Q: The target is sulfite oxidase from a Chloroflexota bacterium: MGIYVTKHHHDEAACPAGHPEMGPMLLQHLSDENAAKMGITVKGDAVVGGHDFYMILDAPSLEKVQEFMGPFIQAGSVEIMEADTCSQVVARGDCGPTAKIWTSGVPA
The starting minibinder is: SAKLDDLYADAAFGAFQVLIIMHGSKSRRHARRRFRRLLKEKLFKRRARRMIELLEEQGMGDLARELRRLIEEEDYKGLARLLRRVMREAKARQ

The predicted pose of the binder on its target:
């Protein structure tokens, strides 16, 4: 289990906001019941203006986060960063190295 | 039951992916191309196979046959409707 920070961005022209079918399906996808079936706890989610969607996930592996992010990869870009809680950082006395970022659909 | 919960979750995941393709594509040609790409994904194939097995186990063999047909025909609009129906049937039987 580990903490992951995710960022999803979609172009304004592809924005699902206000679409009557996609809203309910998004909420079902993010629901505690659905996320738990994939081993994921959604610790927080937020939409920032400019079509950016952020989550903090507790998940068993990067691969499981990638799986959970499948719909968002289809809708636009996704970045996934391995992270630590503040408690973990304080306990070890160090913020750690610069995070590796997994990015959807883009060759390195 | 746990099996009906799994069926619901697989159907919901698939329905969401297909709806995104339908509403995010500029043309039917683009939607179909994106849908063909989705059909090739290992995770999609795994979920589809599991859904078919669960549907058969739960006495919904007609829906399993329709799911196979819609995937073979690459009928993404029909698939979206079927997956929404599978969600309703799974919920109703709980």
């Amino acid at each position: 289990m580990g903490i992951y920070v995710t960022k999803h961005h979609h172009d304004e022209a592809a924005c699902p906001a206000g679409h009557p079918e996609m809203g309910p399906m998004l909420l079902q996808h993010l629901s505690d019941e659905n996320a738990a079936k994939m081993g994921i706890t959604v610790k927080g989610d937020a939409v920032v203006g400019g079509h950016d969607f952020y989550m903090i996930l507790d998940a068993p592996s990067l691969e499981k986060v990638q799986e959970f992010m499948g719909p968002f990869i289809q809708a636009g870009s996704v970045e996934i960063m391995e992270a630590d809680t503040c408690s973990q950082v304080v306990a070890r006395g160090d913020c750690g190295p610069t995070a590796k970022i997994w990015t959807s659909g883009v060759p390195a | 039951s746990a099996k009906l919960d799994d069926l619901y979750a697989d159907a919901a995941f698939g329905a969401f992916q297909v709806l995104i393709i339908m509403h995010g594509s500029k043309s039917r040609r683009h939607a179909r191309r994106r849908f063909r790409r989705l059909l090739k994904e290992k995770l999609f194939k795994r979920r589809a196979r599991r859904m078919i097995e669960l549907l058969e186990e739960q006495g919904m063999g007609d829906l399993a046959r329709e799911l196979r047909r819609l995937i073979e025909e690459e009928d993404y609009k029909g698939l979206a409707r079927l997956l929404r129906r599978v969600m309703r049937e799974a919920k109703a039987r709980q």

A: All structures and binding outcomes here are inferred by computation, not measured.

Q: Would the binder swaps D6->K + L19->I + H23->N be a step backward?

A: Yes, predicted binding worsens, so the starting design remains the reference for comparison. All three sit on the binder's first helix. K6 loses the salt bridge to target K37, whose positive charge may repel it. I19 shifts from target E21 to M25, while N23 keeps histidine's contacts with target H19 and M22.

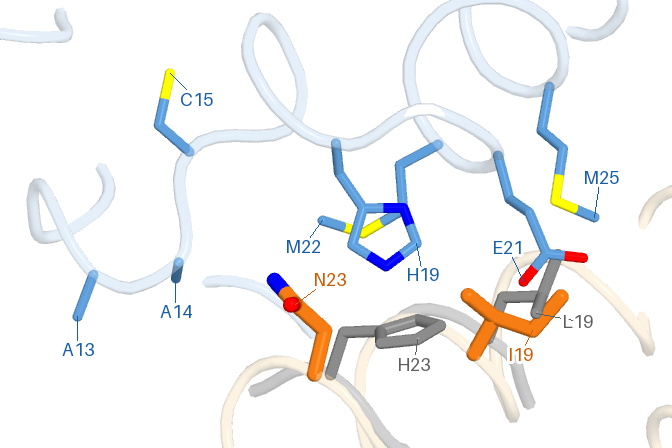
H23->N and L19->I near target H19, E21, M22 and M25, with old side chains gray, new ones orange and target residues blue. Only one of the repeated predictions is pictured each time, with dashes for its possible hydrogen bonds; the text follows the consensus of the predictions, so the two can differ.

Q: Is A9->S + A12->D + L19->F expected to be affinity-enhancing or affinity-reducing?

A: Expected to be reducing. S9 trades packing against target K37 for a hydrogen bond to N34, and F19 spreads from target E21 onto M22 and M25. D12, like alanine, only grazes target M25 and Q28, perhaps leaving its charge near a greasy surface without a partner.

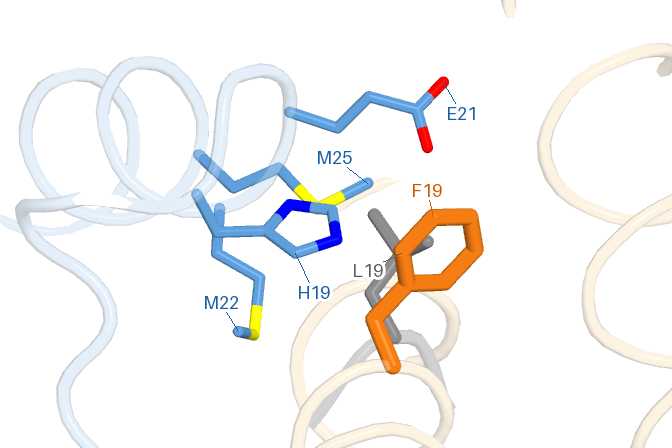
L19->F beside target E21, M22 and M25.

Q: Is A12->T + H23->N an upgrade?

A: Yes, a predicted upgrade, and this mutant becomes the reference. The larger T12 rests against target M25 and Q28, which alanine only brushed, while N23 keeps target M22 but leaves H19. Binder A15 and L19 also reach target M25. A closer fit around that methionine may outweigh contacts lost elsewhere.

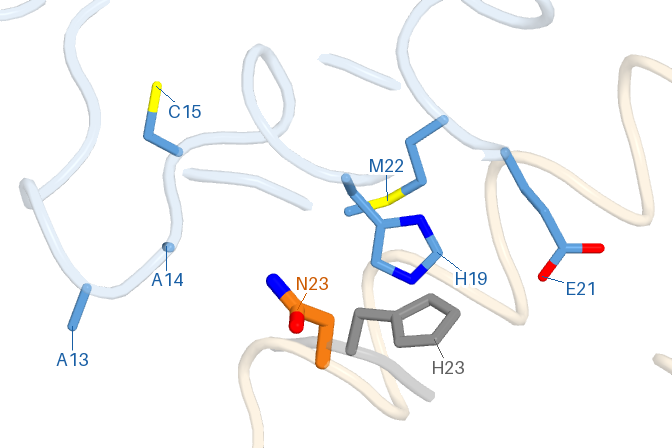
H23->N beside target H19, E21 and M22.

Q: State whether D6->E + L19->V is favourable or unfavourable for binding.

A: Unfavourable, as modelled. E6 preserves the salt bridge to target K37, so suspicion falls on the shorter V19. Leucine spans target E21, M22 and M25, but valine reaches only M22.

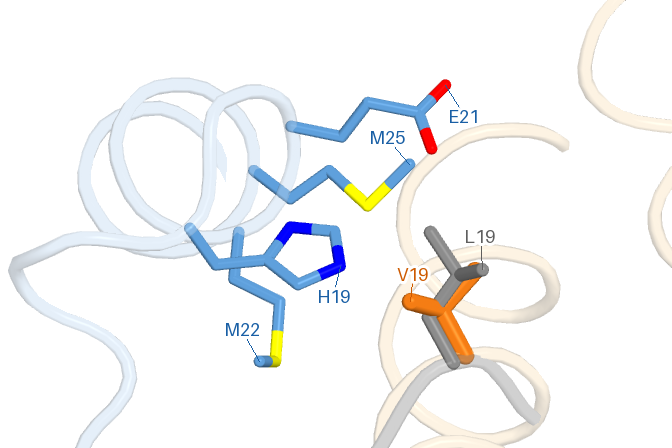
L19->V beside target E21, M22 and M25.

Q: Would F13->A + Q17->E set the binder back?

A: No, it is a predicted step forward and the new reference. A13 largely gives up the ring's contacts with target H29 and P71, while E17 extends from target P71 to G70 and Q74. Binder D5 takes over the target K37 salt bridge from D6, and binder Y8 hydrogen-bonds to target Q28. Removing bulk may let the helix resettle, though neither swap is tested alone.

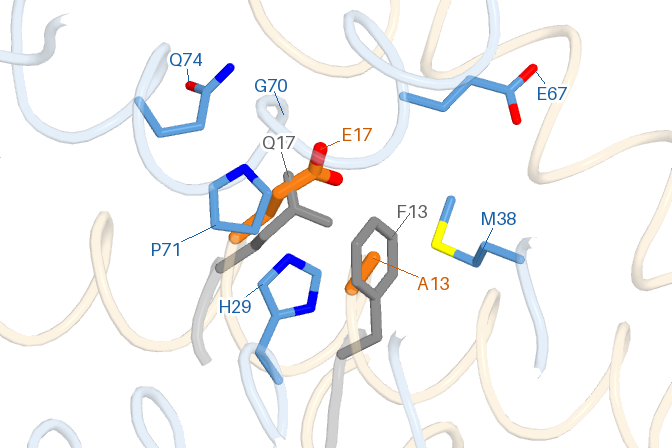
F13->A and Q17->E near target H29, G70, P71 and Q74.

Q: Is L19->F + R50->K expected to enhance or reduce affinity?

A: Expected to reduce it. F19 keeps target E21 and M25 but loses M22. On the third helix, K50 drops arginine's salt bridge to target E67 while staying near the positive target K64. Either loss could matter.

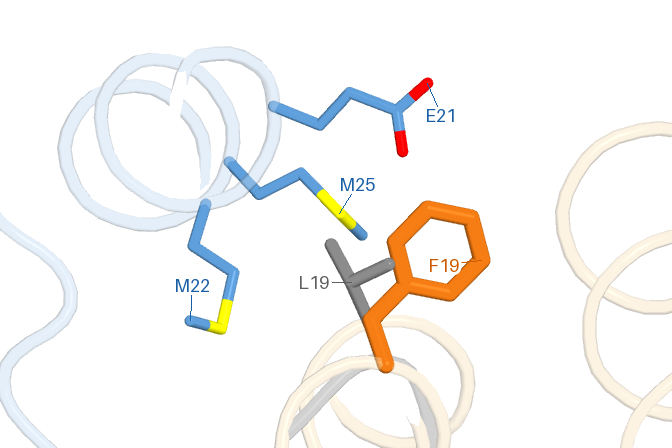
L19->F beside target E21, M22 and M25.

Q: Is D6->A + G14->A + N23->F an upgrade?

A: Yes, a computed upgrade, carried forward as the reference. F23 gives up a hydrogen bond to target H19 but lies across H19, E21 and M22, and binder I20 gains target M22. A ring plausibly covers this patch better. Neither alanine holds a target contact, though both may steady the first helix.

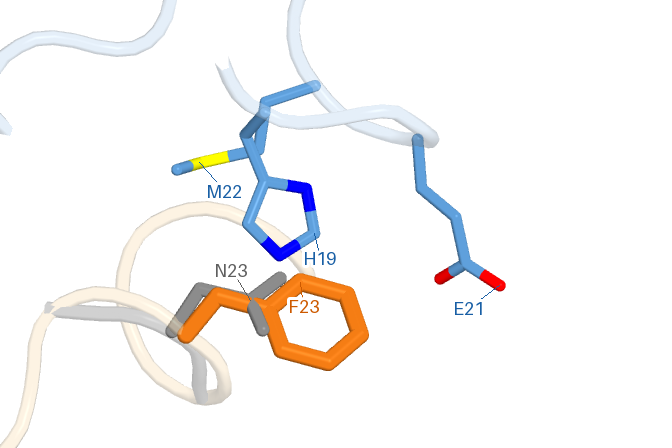
N23->F beside target H19, E21 and M22.

Q: Is A9->Y + F23->N favourable or unfavourable for binding?

A: Unfavourable, by prediction. Y9 adds target N34 and F68 to alanine's K37 and M38. N23 regains its hydrogen bond to target H19 but loses E21, and binder I20 leaves target M22. Losing the ring at 23 may be the cost, or tyrosine may crowd its site.

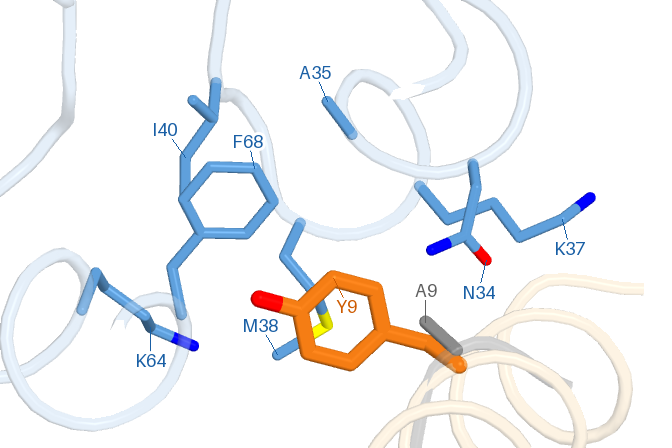
A9->Y among target N34, K37, M38 and F68.

Q: Would F16->R + R34->M + R47->D be a step backward?

A: Yes, predicted binding worsens sharply, and no reliable bound arrangement emerges. In the reference, F16 nestles among target M25, L26, H29 and P71, a largely nonpolar site probably ill suited to a charge. Binder R34 and R47 hydrogen-bond to the backbone of target Q74 and E67, respectively, a role neither replacement is likely to fill.

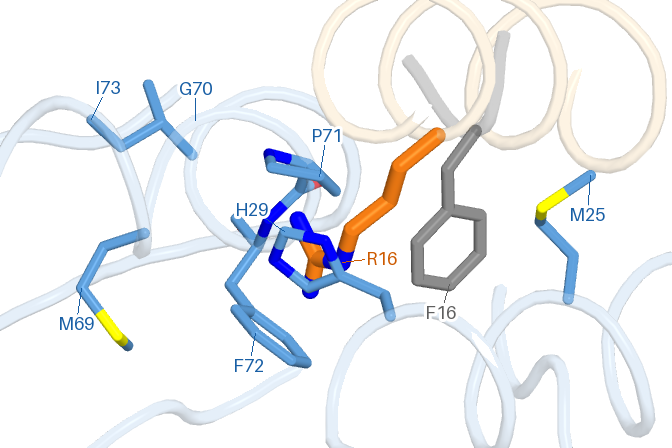
F16->R laid onto the earlier design's pose, near target M25, H29 and P71.

Q: Is F23->Y + R50->K expected to be affinity-enhancing or affinity-reducing?

A: Expected to be neither, so the reference stays. Y23 keeps the ring's contacts and adds a hydrogen bond to target E21, and this time K50 retains the salt bridge to target E67. Binder D5 loses its salt bridge and I20 loses target M22, perhaps offsetting any gain.

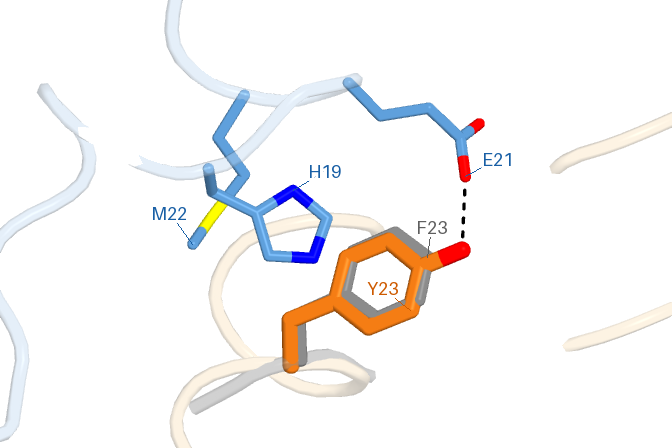
F23->Y beside target H19, E21 and M22.

Q: Is I20->L + F23->R an upgrade?

A: No, a large predicted downgrade. L20 keeps target M22, P71 and A75 but loses Q74. R23 keeps target H19 and M22 but loses E21, despite their opposite charges. Shape may matter at both positions, though these modest contact changes hardly explain such a drop.

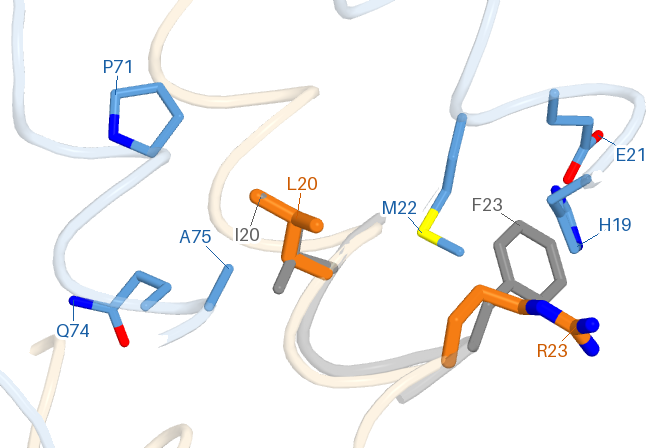
I20->L and F23->R near target H19, E21, M22, P71, Q74 and A75.

Q: State whether A15->Y + I20->M is favourable or unfavourable for binding.

A: Neither; it looks neutral in the model and is not kept. Y15 leans on target M25, which alanine scarcely reaches. M20 holds target P71 and A75 but exchanges M22 and Q74 for P16. Gains and losses may cancel.

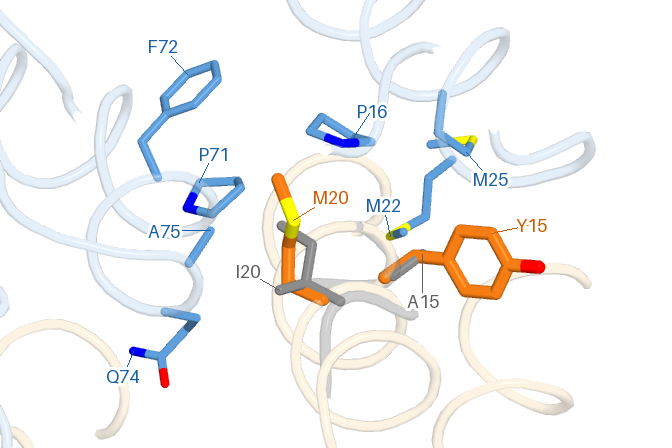
A15->Y and I20->M near target P16, M22, M25, P71 and A75.

Q: Would F16->K + R47->N move the binder backward?

A: Yes, predicted binding falls steeply. K16 hydrogen-bonds to target Q28 and H29 but loses L26, and the shorter N47 forfeits the hydrogen bond to target E67's backbone. As with arginine at 16, a charge seems a poor substitute for the ring, although position 47 changes in both mutants.

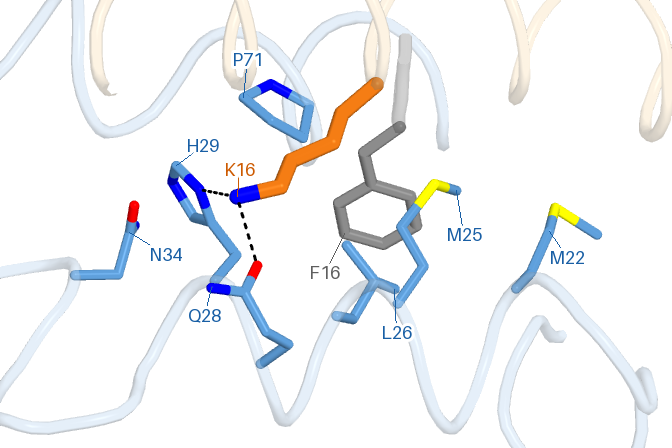
F16->K among target M25, L26, Q28, H29 and P71.

Q: Should E17->K + L19->F be expected to raise or lower affinity?

A: Expected to lower it greatly, with no dependable placement on the target. In the reference, E17 lies against target G70, P71 and Q74, and L19 against target M25. Earlier F19 mutants suffer less, which suggests that the charge reversal at 17 contributes.

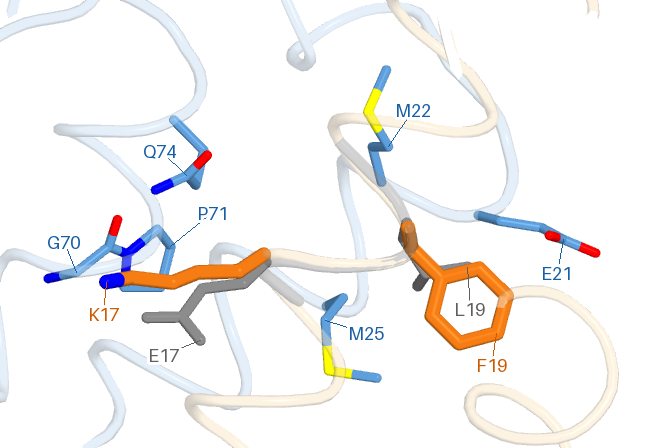
E17->K and L19->F laid onto the earlier design's pose, near target M25, G70, P71 and Q74.

Q: Is T12->V + I21->A an upgrade?

A: No, a modelled downgrade. V12 keeps threonine's contacts with target Q28, H29 and N34 but offers these polar neighbours no hydroxyl. A21 loses a faint touch on target Q74. Binder I20 and F23 both slip off target M22, which may matter more.

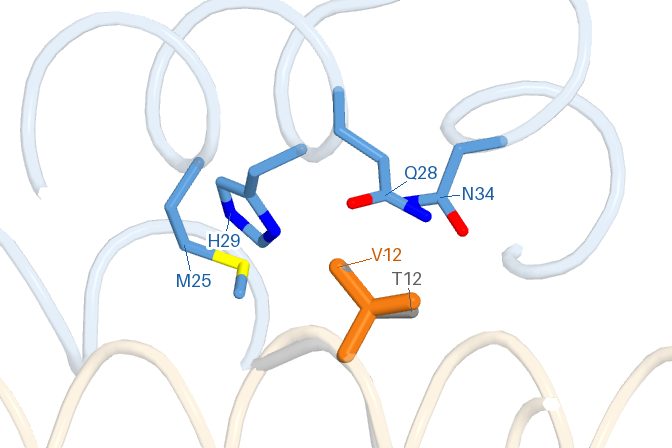
T12->V beside target Q28, H29 and N34.

Q: Is A15->P + E17->D + R84->Q favourable or unfavourable?

A: Strongly unfavourable in the prediction, which yields no trustworthy complex. Proline likely disrupts the first helix where A15 skims target M25. D17 has less reach toward target G70, P71 and Q74, and Q84 replaces a fifth-helix arginine that rests on target M25.

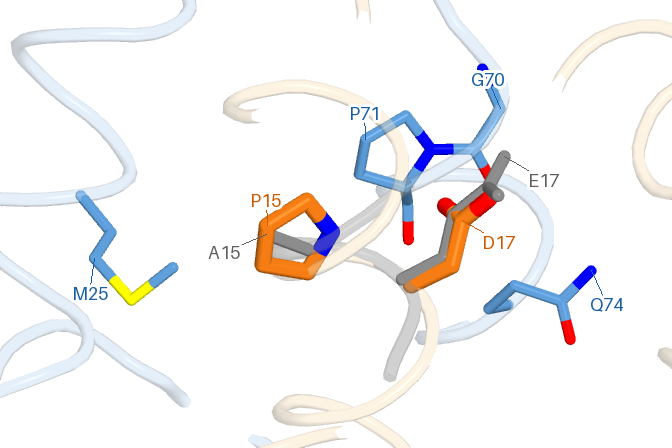
A15->P and E17->D near target M25, G70, P71 and Q74.

Q: Would D5->M + L19->Q be a step backward?

A: Yes, a big one for predicted binding. M5 still touches target K37 but cannot form a salt bridge. Q19 leaves target M25 for E21 and M22, hydrogen-bonding to E21. That bond apparently cannot repay the lost charge pair and nonpolar contact.

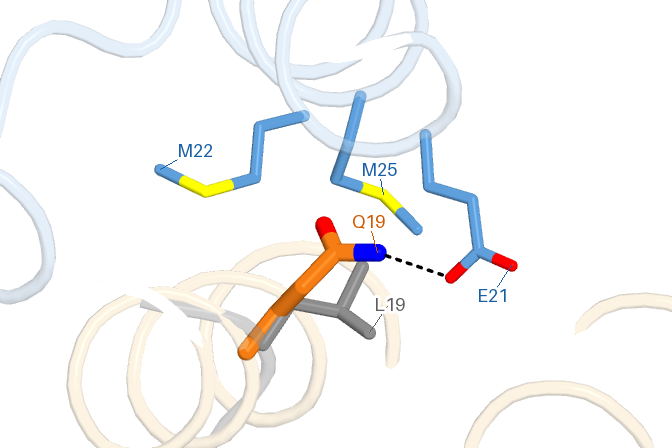
L19->Q beside target E21, M22 and M25.

Q: Is I20->P + F23->P + L67->M expected to be affinity-enhancing or affinity-reducing?

A: Expected to be greatly reducing. P20 loses target P71, Q74 and A75 and barely reaches M22, while P23 loses all the ring's contacts. Two prolines probably also distort the helix. Binder position 67, on the fourth helix, has no lasting target contact either way.

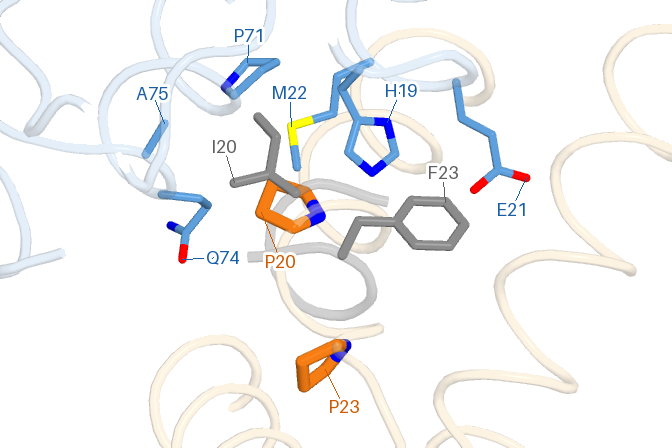
I20->P and F23->P near target H19, E21, M22, P71, Q74 and A75.

Q: Which design is best overall?

A: The one carrying D6->A + A12->T + F13->A + G14->A + Q17->E + H23->F, which is predicted to bind far better than the start, with a confidently modelled interface.
Its sequence is: SAKLDALYADATAAAFEVLIIMFGSKSRRHARRRFRRLLKEKLFKRRARRMIELLEEQGMGDLARELRRLIEEEDYKGLARLLRRVMREAKARQ

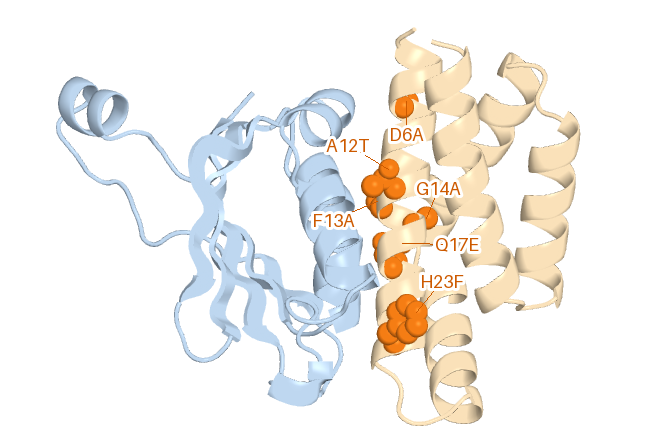
The final complex, with the target pale blue, the binder pale orange and side chains that differ from the start as orange spheres.

Q: What does this target want from a binder?

A: The predictions favour an unbroken first helix with a nonpolar core: F16 against target M25, L26, H29 and P71; leucine at 19 on target M25; I20 between target M22, P71, Q74 and A75; and an aromatic ring at 23 over target H19, E21 and M22. Small residues seem to suit binder positions 9 and 13.

Around that core, they favour threonine at 12 by target Q28, H29 and N34, glutamate at 17 by target G70, P71 and Q74, and an acid at 5 or 6 for target K37. Binder arginines 34, 46, 47 and 50 supply hydrogen bonds and salt bridges to target Q74, E63 and E67.

Mutants fare poorly with prolines in the first helix, positive charges at 16, 17 or 23, or any tested replacement for L19. Because the swaps always come in groups, each single-position preference remains an inference.